A nanobody against a transglycosylase

A phenylalanine on one of the helices of this transglycosylase sits amid the site where the nanobody is modelled, flanked by a tyrosine and a lysine. A second helix offers glutamates, and strands lie to one side. All structures here, and every gain, loss or lack of change, are computed estimates rather than measurements.

The target, possibly one domain of the protein: MKVTCKEGCNKEFTISRLKAKRLRDGIEKNYFTCPYCSKEYVSYYTDAAIRKEQKRLLNIEKKHEQTRKLELKEQYKRKYKMVFADIVKASDDLKARIESHANR

The starting nanobody: EVQLVESGGGLVQAGGSLRLSCAASGFTRDIYLMYWYRQAPGKEREWVAAINRIGIAVYADSVKGRFTISRDNSKNTVYLQMNSLKPEDTAVYYCNVNQDPYNPFPPGYWGQGTQVTVSS

Computed backbone of the complex, before any changes:
Amino acid sequence: MKVTCKEGCNKEFTISRLKAKRLRDGIEKNYFTCPYCSKEYVSYYTDAAIRKEQKRLLNIEKKHEQTRKLELKEQYKRKYKMVFADIVKASDDLKARIESHANR
Amino acid sequence: EVQLVESGGGLVQAGGSLRLSCAASGFTRDIYLMYWYRQAPGKEREWVAAINRIGIAVYADSVKGRFTISRDNSKNTVYLQMNSLKPEDTAVYYCNVNQDPYNPFPPGYWGQGTQVTVSS
Repeated sequence: MKVTCKEGCNKEFTISRLKAKRLRDGIEKNYFTCPYCSKEYVSYYTDAAIRKEQKRLLNIEKKHEQTRKLELKEQYKRKYKMVFADIVKASDDLKARIESHANR
Repeated sequence: EVQLVESGGGLVQAGGSLRLSCAASGFTRDIYLMYWYRQAPGKEREWVAAINRIGIAVYADSVKGRFTISRDNSKNTVYLQMNSLKPEDTAVYYCNVNQDPYNPFPPGYWGQGTQVTVSS
């Protein structure tokens, strides 16, 4: 992906993968870095609670595949959608909290 | 190497439709999740839709009922059918994929994006 370092040196560069770093309190940061000025750009954070919900999401997917009753299969599909959206929101909220606290 | 190539963007009038495509290549393992994100000028990148390997689709509230995500696993390609387009949908649209079945977040493989511009 072609990216402009808008918050740093304004040079263009290409990224193909995120770096992952473990922080305190079980938080993991997933980010990339400008190769010219070292400015960091965080894509998302997770914590232990979010990672537990990620495992739950996979389990719901497996149960949906294994279930033959249509009504129960629809219940798992709805649960999958809800848990997926909750994980995305929880990660967004975590990012906002970490980055707002760092700016204070 | 891993590549993601978005296509299908363009200029369209409000109420119009576009169909985006993203081909993924260079992956050696199964792709579990495929996603669309968008970024408007001066705004943060926002999640639009995701679809898992068995076809369960999830949408952001802002696009529900107007956008449809689909995938072709034989081609490792994800699609976004965008109907009833609004000026607020103007953005660069990015696809992403995840080979980690536990992770609903994009891992770091990003395409170049495709511009969608919706005029009033």

Numbering is sequential along each chain, not by an antibody scheme, and mutations always belong to the binder. Initially, the binder's L33, W47, A50, V58 and P104 surround target F84. CDR2 reaches both helices, while CDR3 extends toward the strands. Each round mutates the running best, at first the starting design.

Round 1 makes A50→D and I56→L in CDR2, and the predicted effect is strongly negative. Before, A50 touches target F84, and I56 lies among target H64, K77, Y80 and K81. The variant cannot be placed reliably, so its contacts are unknown. Burying a carboxylate against an aromatic ring is a plausible cost. The starting design stays.

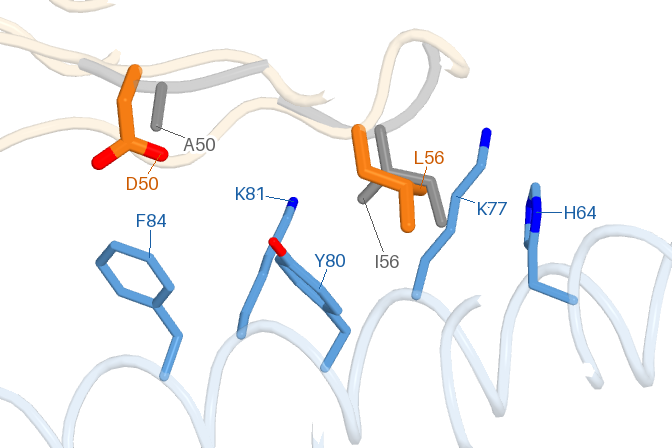
A50→D and I56→L near target H64, Y80 and F84, with old side chains gray, new ones orange and target residues blue. These views use one predicted model apiece and draw its polar contacts as dashes; the description keeps to bonds found in a majority of the models.

Round 2 combines R53→V, V58→K and Y109→K, which are expected to hurt greatly. R53 originally forms salt bridges with target E61 and E65, V58 rests against target Y80, K81 and F84, and Y109 touches target S16. No dependable pose emerges. Lysine at 58 may be poorly suited to aromatic neighbours and a like charge. Nothing is kept.

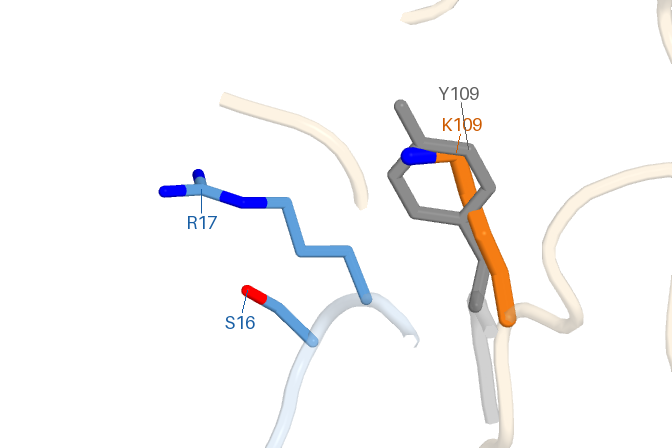
Y109→K near target S16 and R17, with the variant laid onto the earlier pose.

Round 3 tries V58→L and P104→S, and predicted binding is about unchanged. Leucine retains valine's contacts with target Y80, K81 and F84. Serine only brushes target Q54, F84 and I87, where CDR3's proline sat snugly, suggesting that the proline is replaceable. The running best stands.

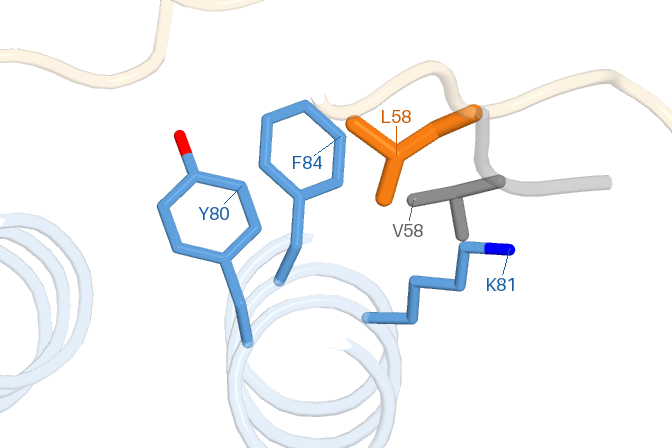
V58→L beside target Y80, K81 and F84.

Round 4, with I56→D and G108→M, is predicted to bind worse. Aspartate hydrogen-bonds to target H64 and still meets Y80, but gives up K77 and K81. In CDR3, methionine reaches target S43, whereas glycine only grazed L18. The new contacts may not repay the loss of isoleucine's nonpolar surface, and both mutations are dropped.

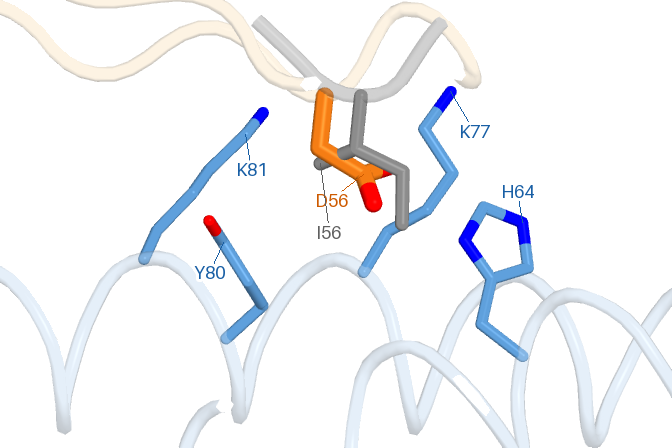
I56→D among target H64, K77, Y80 and K81.

Round 5 introduces P104→G and F105→Y, with a roughly neutral predicted effect. Glycine keeps only a faint touch on target Q54. Phenylalanine lay against target Y44, I50, I87 and S91, while tyrosine merely skims Y44. The contacts do not explain why so much loss costs so little. Neither mutation is adopted.

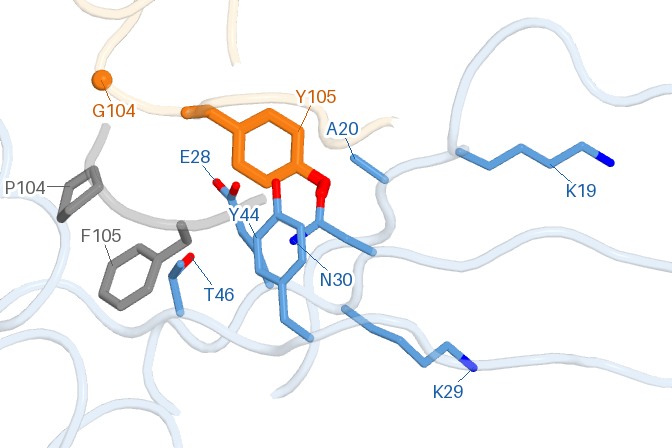
P104→G and F105→Y with target K29, N30, Y44 and T46, the old binder laid onto the new pose.

Round 6 brings V58→G, Y102→R and P104→Q, and is predicted to destabilize the complex severely. The model finds no trustworthy arrangement. Glycine removes the side chain facing target F84, and arginine puts a positive charge where CDR3's tyrosine met target K55 and L58. Either could matter, as could the glutamine. All are discarded.

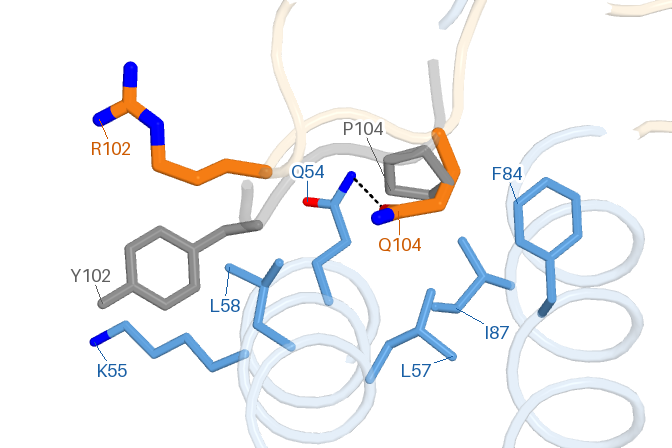
Y102→R and P104→Q near target Q54, K55, L58 and F84.

In round 7, R53→S, I56→F and G108→E are expected to hurt. Serine loses arginine's salt bridges and hardly reaches target E61. Phenylalanine keeps target H64, K77 and Y80 but misses K81, and glutamate finds no lasting partner. A flat ring may fit position 56 less well than isoleucine, though the effects cannot be separated. The running best is unchanged.

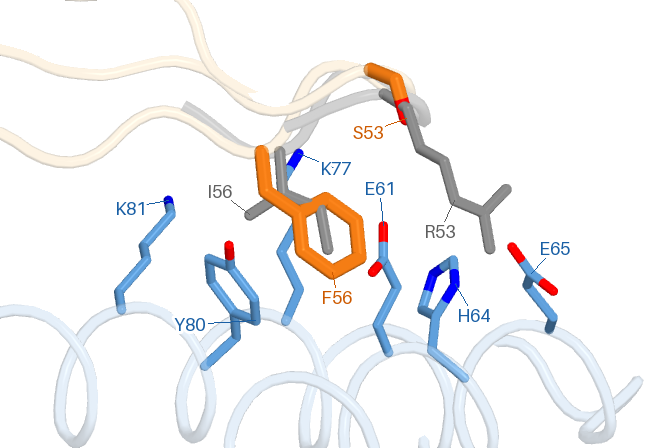
R53→S and I56→F near target E61, H64, E65 and Y80.

Round 8 pairs N52→S with V58→W, and the variant is predicted to bind more weakly. Serine stays against target Y80 but loses asparagine's hydrogen bond to E61. Tryptophan keeps valine's partners, yet binder W47 and A50 come away from target F84. Despite new contacts from binder I54 and Y102, the bulky ring may hold its neighbours off the helix. The pair is set aside.

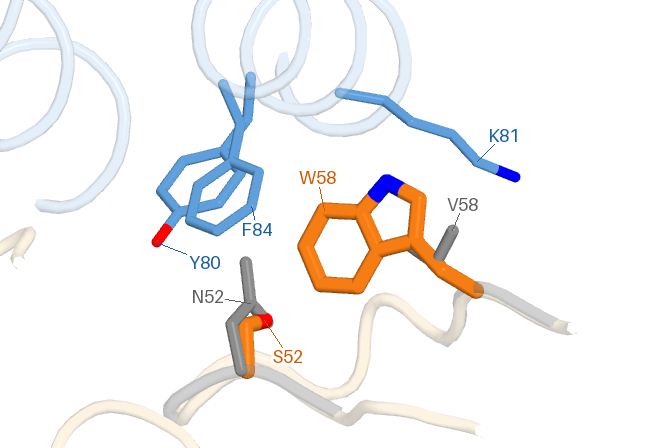
N52→S and V58→W by target Y80, K81 and F84, the old binder laid onto the new pose.

For round 9, A57→W, G108→I and Y109→S, the predicted effect is negative. Tryptophan leans on target K81, which alanine scarcely reached, and isoleucine meets target F32 and S43. Serine loses tyrosine's contact with target S16. That loss, or the reduced backbone freedom at 108, may outweigh the additions. None carries forward.

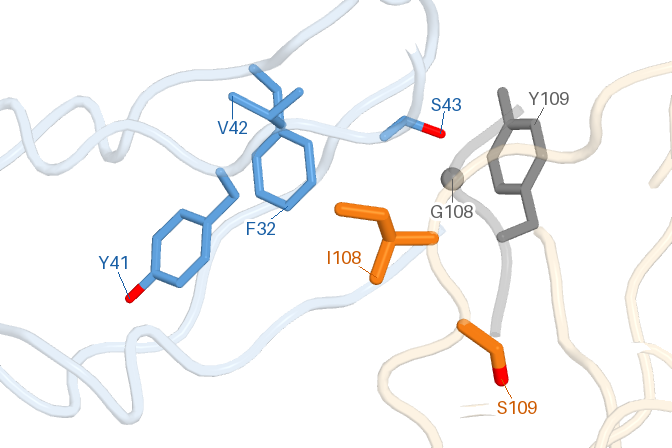
G108→I and Y109→S near target F32, Y41 and S43, the old binder laid onto the new pose.

Round 10 makes Y32→H and Y102→D, which are predicted to stabilize the complex. In CDR1, tyrosine had no steady partner, while histidine hydrogen-bonds to target E61. Aspartate keeps target L58, gives up K55 and bonds to Q54 through a backbone hydrogen bond. Better polar pairing along this helix is a reasonable explanation, though neither mutation is tested alone. Both enter the running best.

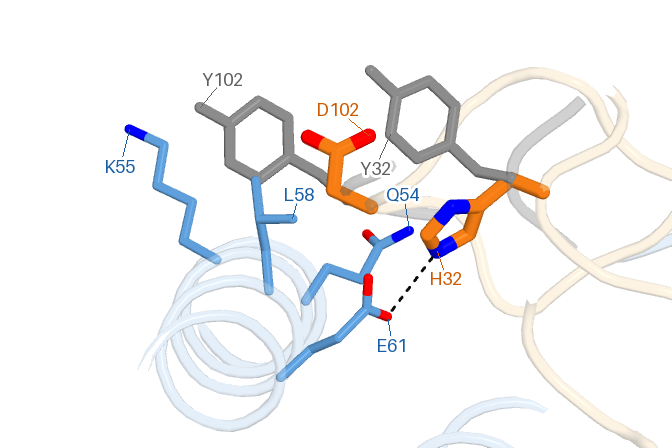
Y32→H and Y102→D beside target Q54, K55, L58 and E61.

Round 11 tests V58→F and P107→F, and is predicted to bind far worse. Phenylalanine at 58 keeps valine's partners, and the one at 107 presses on target L18, which proline only brushed. However, the pose shifts: binder R45 reaches target M1, W47 leaves target F84 and V88, and A50 leaves F84. As in round 8, a ring at 58 appears to crowd its neighbours. Both are dropped.

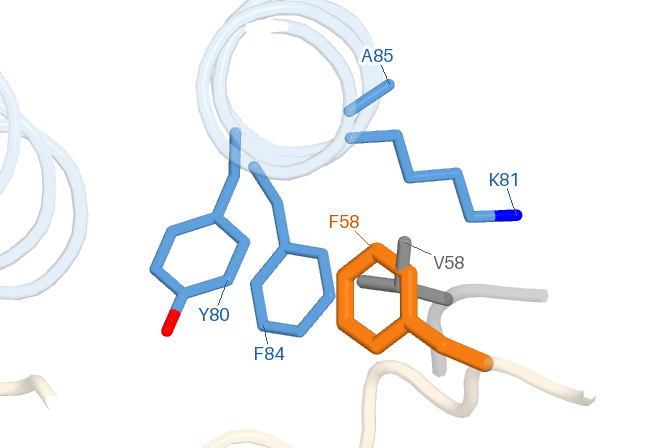
V58→F against target Y80, K81, F84 and A85.

Round 12 applies A50→L, N52→E and I56→T, with a strongly negative predicted effect. The variant has no reliable pose. Leucine may overfill alanine's space beside target F84, and threonine offers less nonpolar surface than isoleucine. Glutamate replaces an asparagine that hydrogen-bonded to target E61 and Y80, probably bringing like charges together. The running best holds.

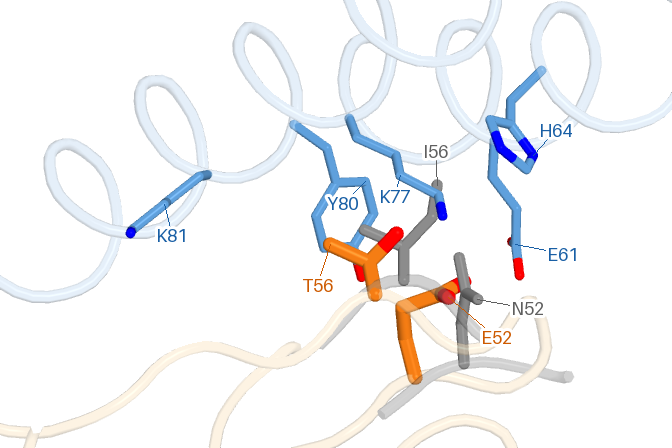
N52→E and I56→T near target E61, H64 and Y80.

Round 13's P104→N and Y109→R are expected to help. Asparagine trades proline's contact with target I87 for L57, keeps F84 and hydrogen-bonds to Q54. Binder N103 also bonds to target Q54, and F105 gains target V88 while losing T46; binder D102 leaves target L58. Arginine touches target M1, as tyrosine now did. The amide pairing with Q54 may explain the gain, and both mutations are kept.

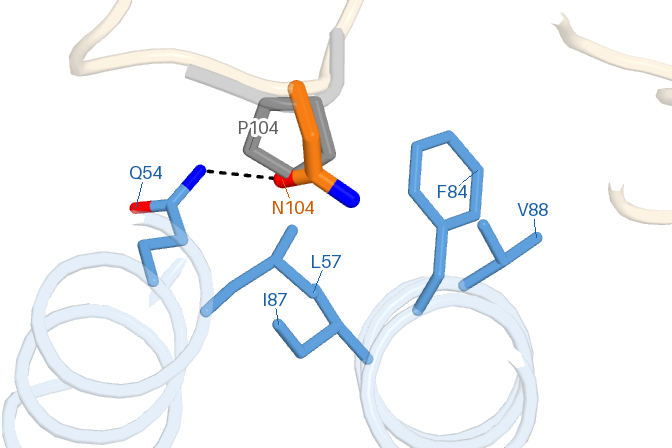
P104→N among target Q54, L57, F84 and I87.

With L33→K and R53→S, round 14 is predicted to bind worse. CDR1's new lysine keeps leucine's contact with target F84 and adds a salt bridge to E61, while serine loses arginine's bridge to target E65. Binder N52, I54 and F105 lose their contacts with target Y80, E65 and V88, respectively. The new charge pair seemingly cannot offset this loosening, and neither mutation stays.

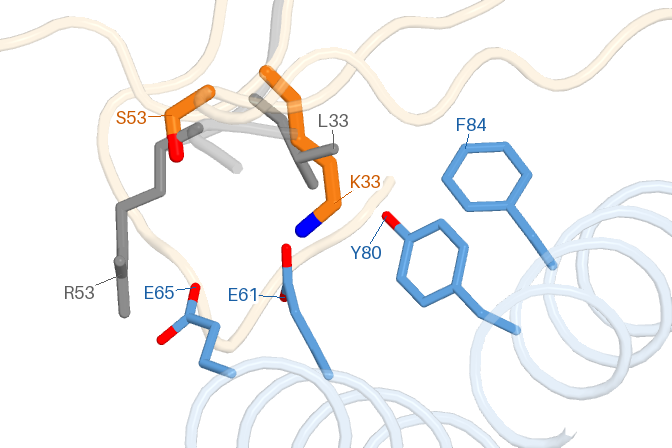
L33→K and R53→S near target E61, E65, Y80 and F84.

Round 15 makes V58→I and P106→M, and the predicted effect is sharply negative. Isoleucine keeps valine's partners, and methionine, like proline, hardly touches the target. Yet the pose shifts, breaking binder E44's salt bridge to target K95 and N103's hydrogen bond to target Q54. A tight fit at 58 or a reshaped CDR3 could be responsible. Both are discarded.

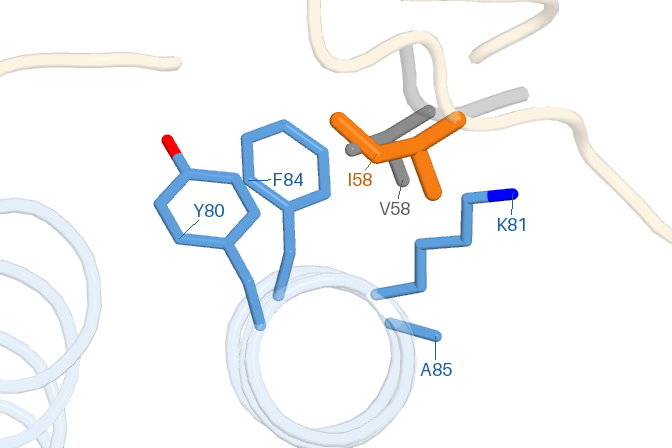
V58→I beside target Y80, K81, F84 and A85.

Round 16 combines R53→Y, I54→Y and G108→P, and is predicted to bind more tightly. Tyrosine at 53 has no steady contact, so arginine's bridge to target E65 is evidently dispensable here. Tyrosine at 54 lies along target E61 and E65, where isoleucine met H64 and E65. Proline settles against target M1, L18 and F32 where glycine only skimmed the surface, and binder P107 gains M1. A stiffer, better-seated CDR3 may outweigh the lost links from binder N103 to target Q54 and F105 to V88. All three join the running best.

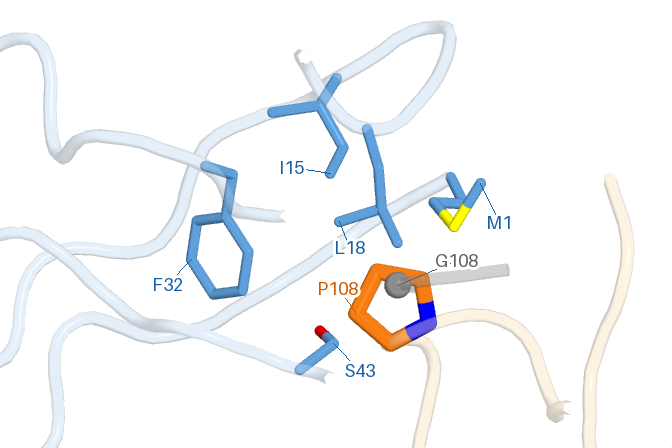
G108→P among target M1, I15, L18, F32 and S43.

In round 17, N52→K and Y54→K are predicted to destabilize the complex greatly. No convincing pose is found. Lysines might seem to suit target E61 and E65, but they replace asparagine's hydrogen bond and tyrosine's broad face, suggesting that shape matters beyond charge. Neither is retained.

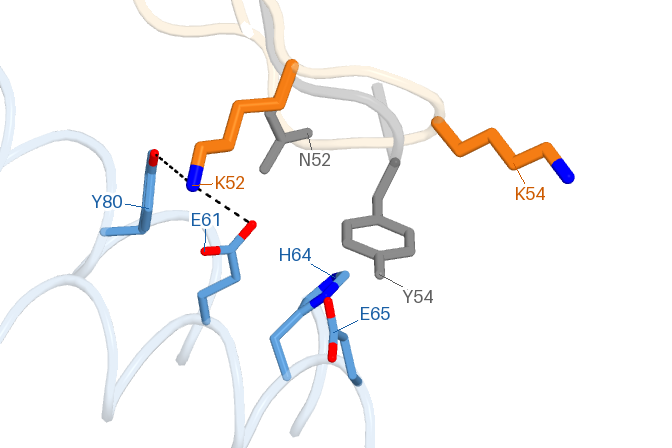
N52→K and Y54→K near target E61, H64, E65 and Y80.

Round 18 tries L33→W and V58→A, which are expected to hurt badly. Both original side chains touch target F84, and the variant cannot be positioned with confidence. Tryptophan may crowd one side of that ring while alanine leaves a gap on another. The running best remains.

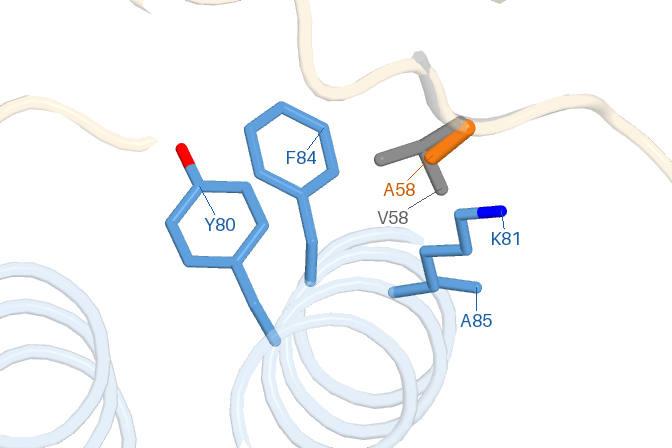
V58→A near target Y80, K81 and F84, with the variant laid onto the earlier pose.

Round 19, with V58→I and P107→E, is predicted to bind much more weakly. Isoleucine keeps target K81 and F84 but loses Y80, and glutamate gives up proline's contact with target M1. The pose shifts, separating binder H32 from target E61 and binder E44 from target K95 and E99. Isoleucine has now accompanied a shift twice, although both rounds also remove a CDR3 proline. Both mutations are dropped.

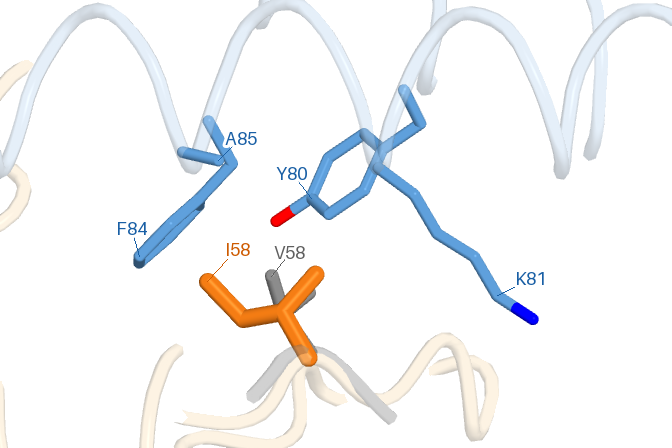
V58→I near target Y80, K81, F84 and A85.

The best design overall comes from round 16 and carries Y32→H, R53→Y, I54→Y, Y102→D, P104→N, G108→P and Y109→R. It is predicted to bind far better than the start, with a confidently modelled interface.

Its sequence: EVQLVESGGGLVQAGGSLRLSCAASGFTRDIHLMYWYRQAPGKEREWVAAINYYGIAVYADSVKGRFTISRDNSKNTVYLQMNSLKPEDTAVYYCNVNQDPDNNFPPPRWGQGTQVTVSS

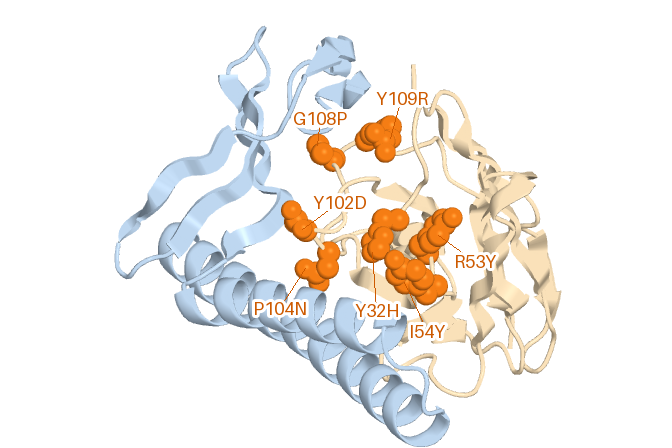
The whole final complex, target pale blue and binder pale orange, with side chains that differ from the start as orange spheres.

The predictions favor a close nonpolar fit around target F84 and Y80, supplied by binder L33, W47, A50, I56 and V58. Position 50 appears to need a small side chain, and no replacement at 56 appears in an improved design. At 58, valine is favored and leucine seems tolerated, whereas smaller, aromatic and charged residues, and even isoleucine, accompany predicted losses.

Along the other helix, the predictions favor hydrogen bonds from binder H32 and N52 to target E61 and from N104 to target Q54, with Y54 against the glutamates and D102 by target L58. Toward the strands, binder N103 and F105 meet target Y44, and prolines at 107 and 108 cover target M1. Since mutations always come in groups, these preferences are inferences. The predictions argue against crowding or hollowing the space around target F84, removing the prolines at 106 and 107, and adding lysines simply because acidic residues are nearby.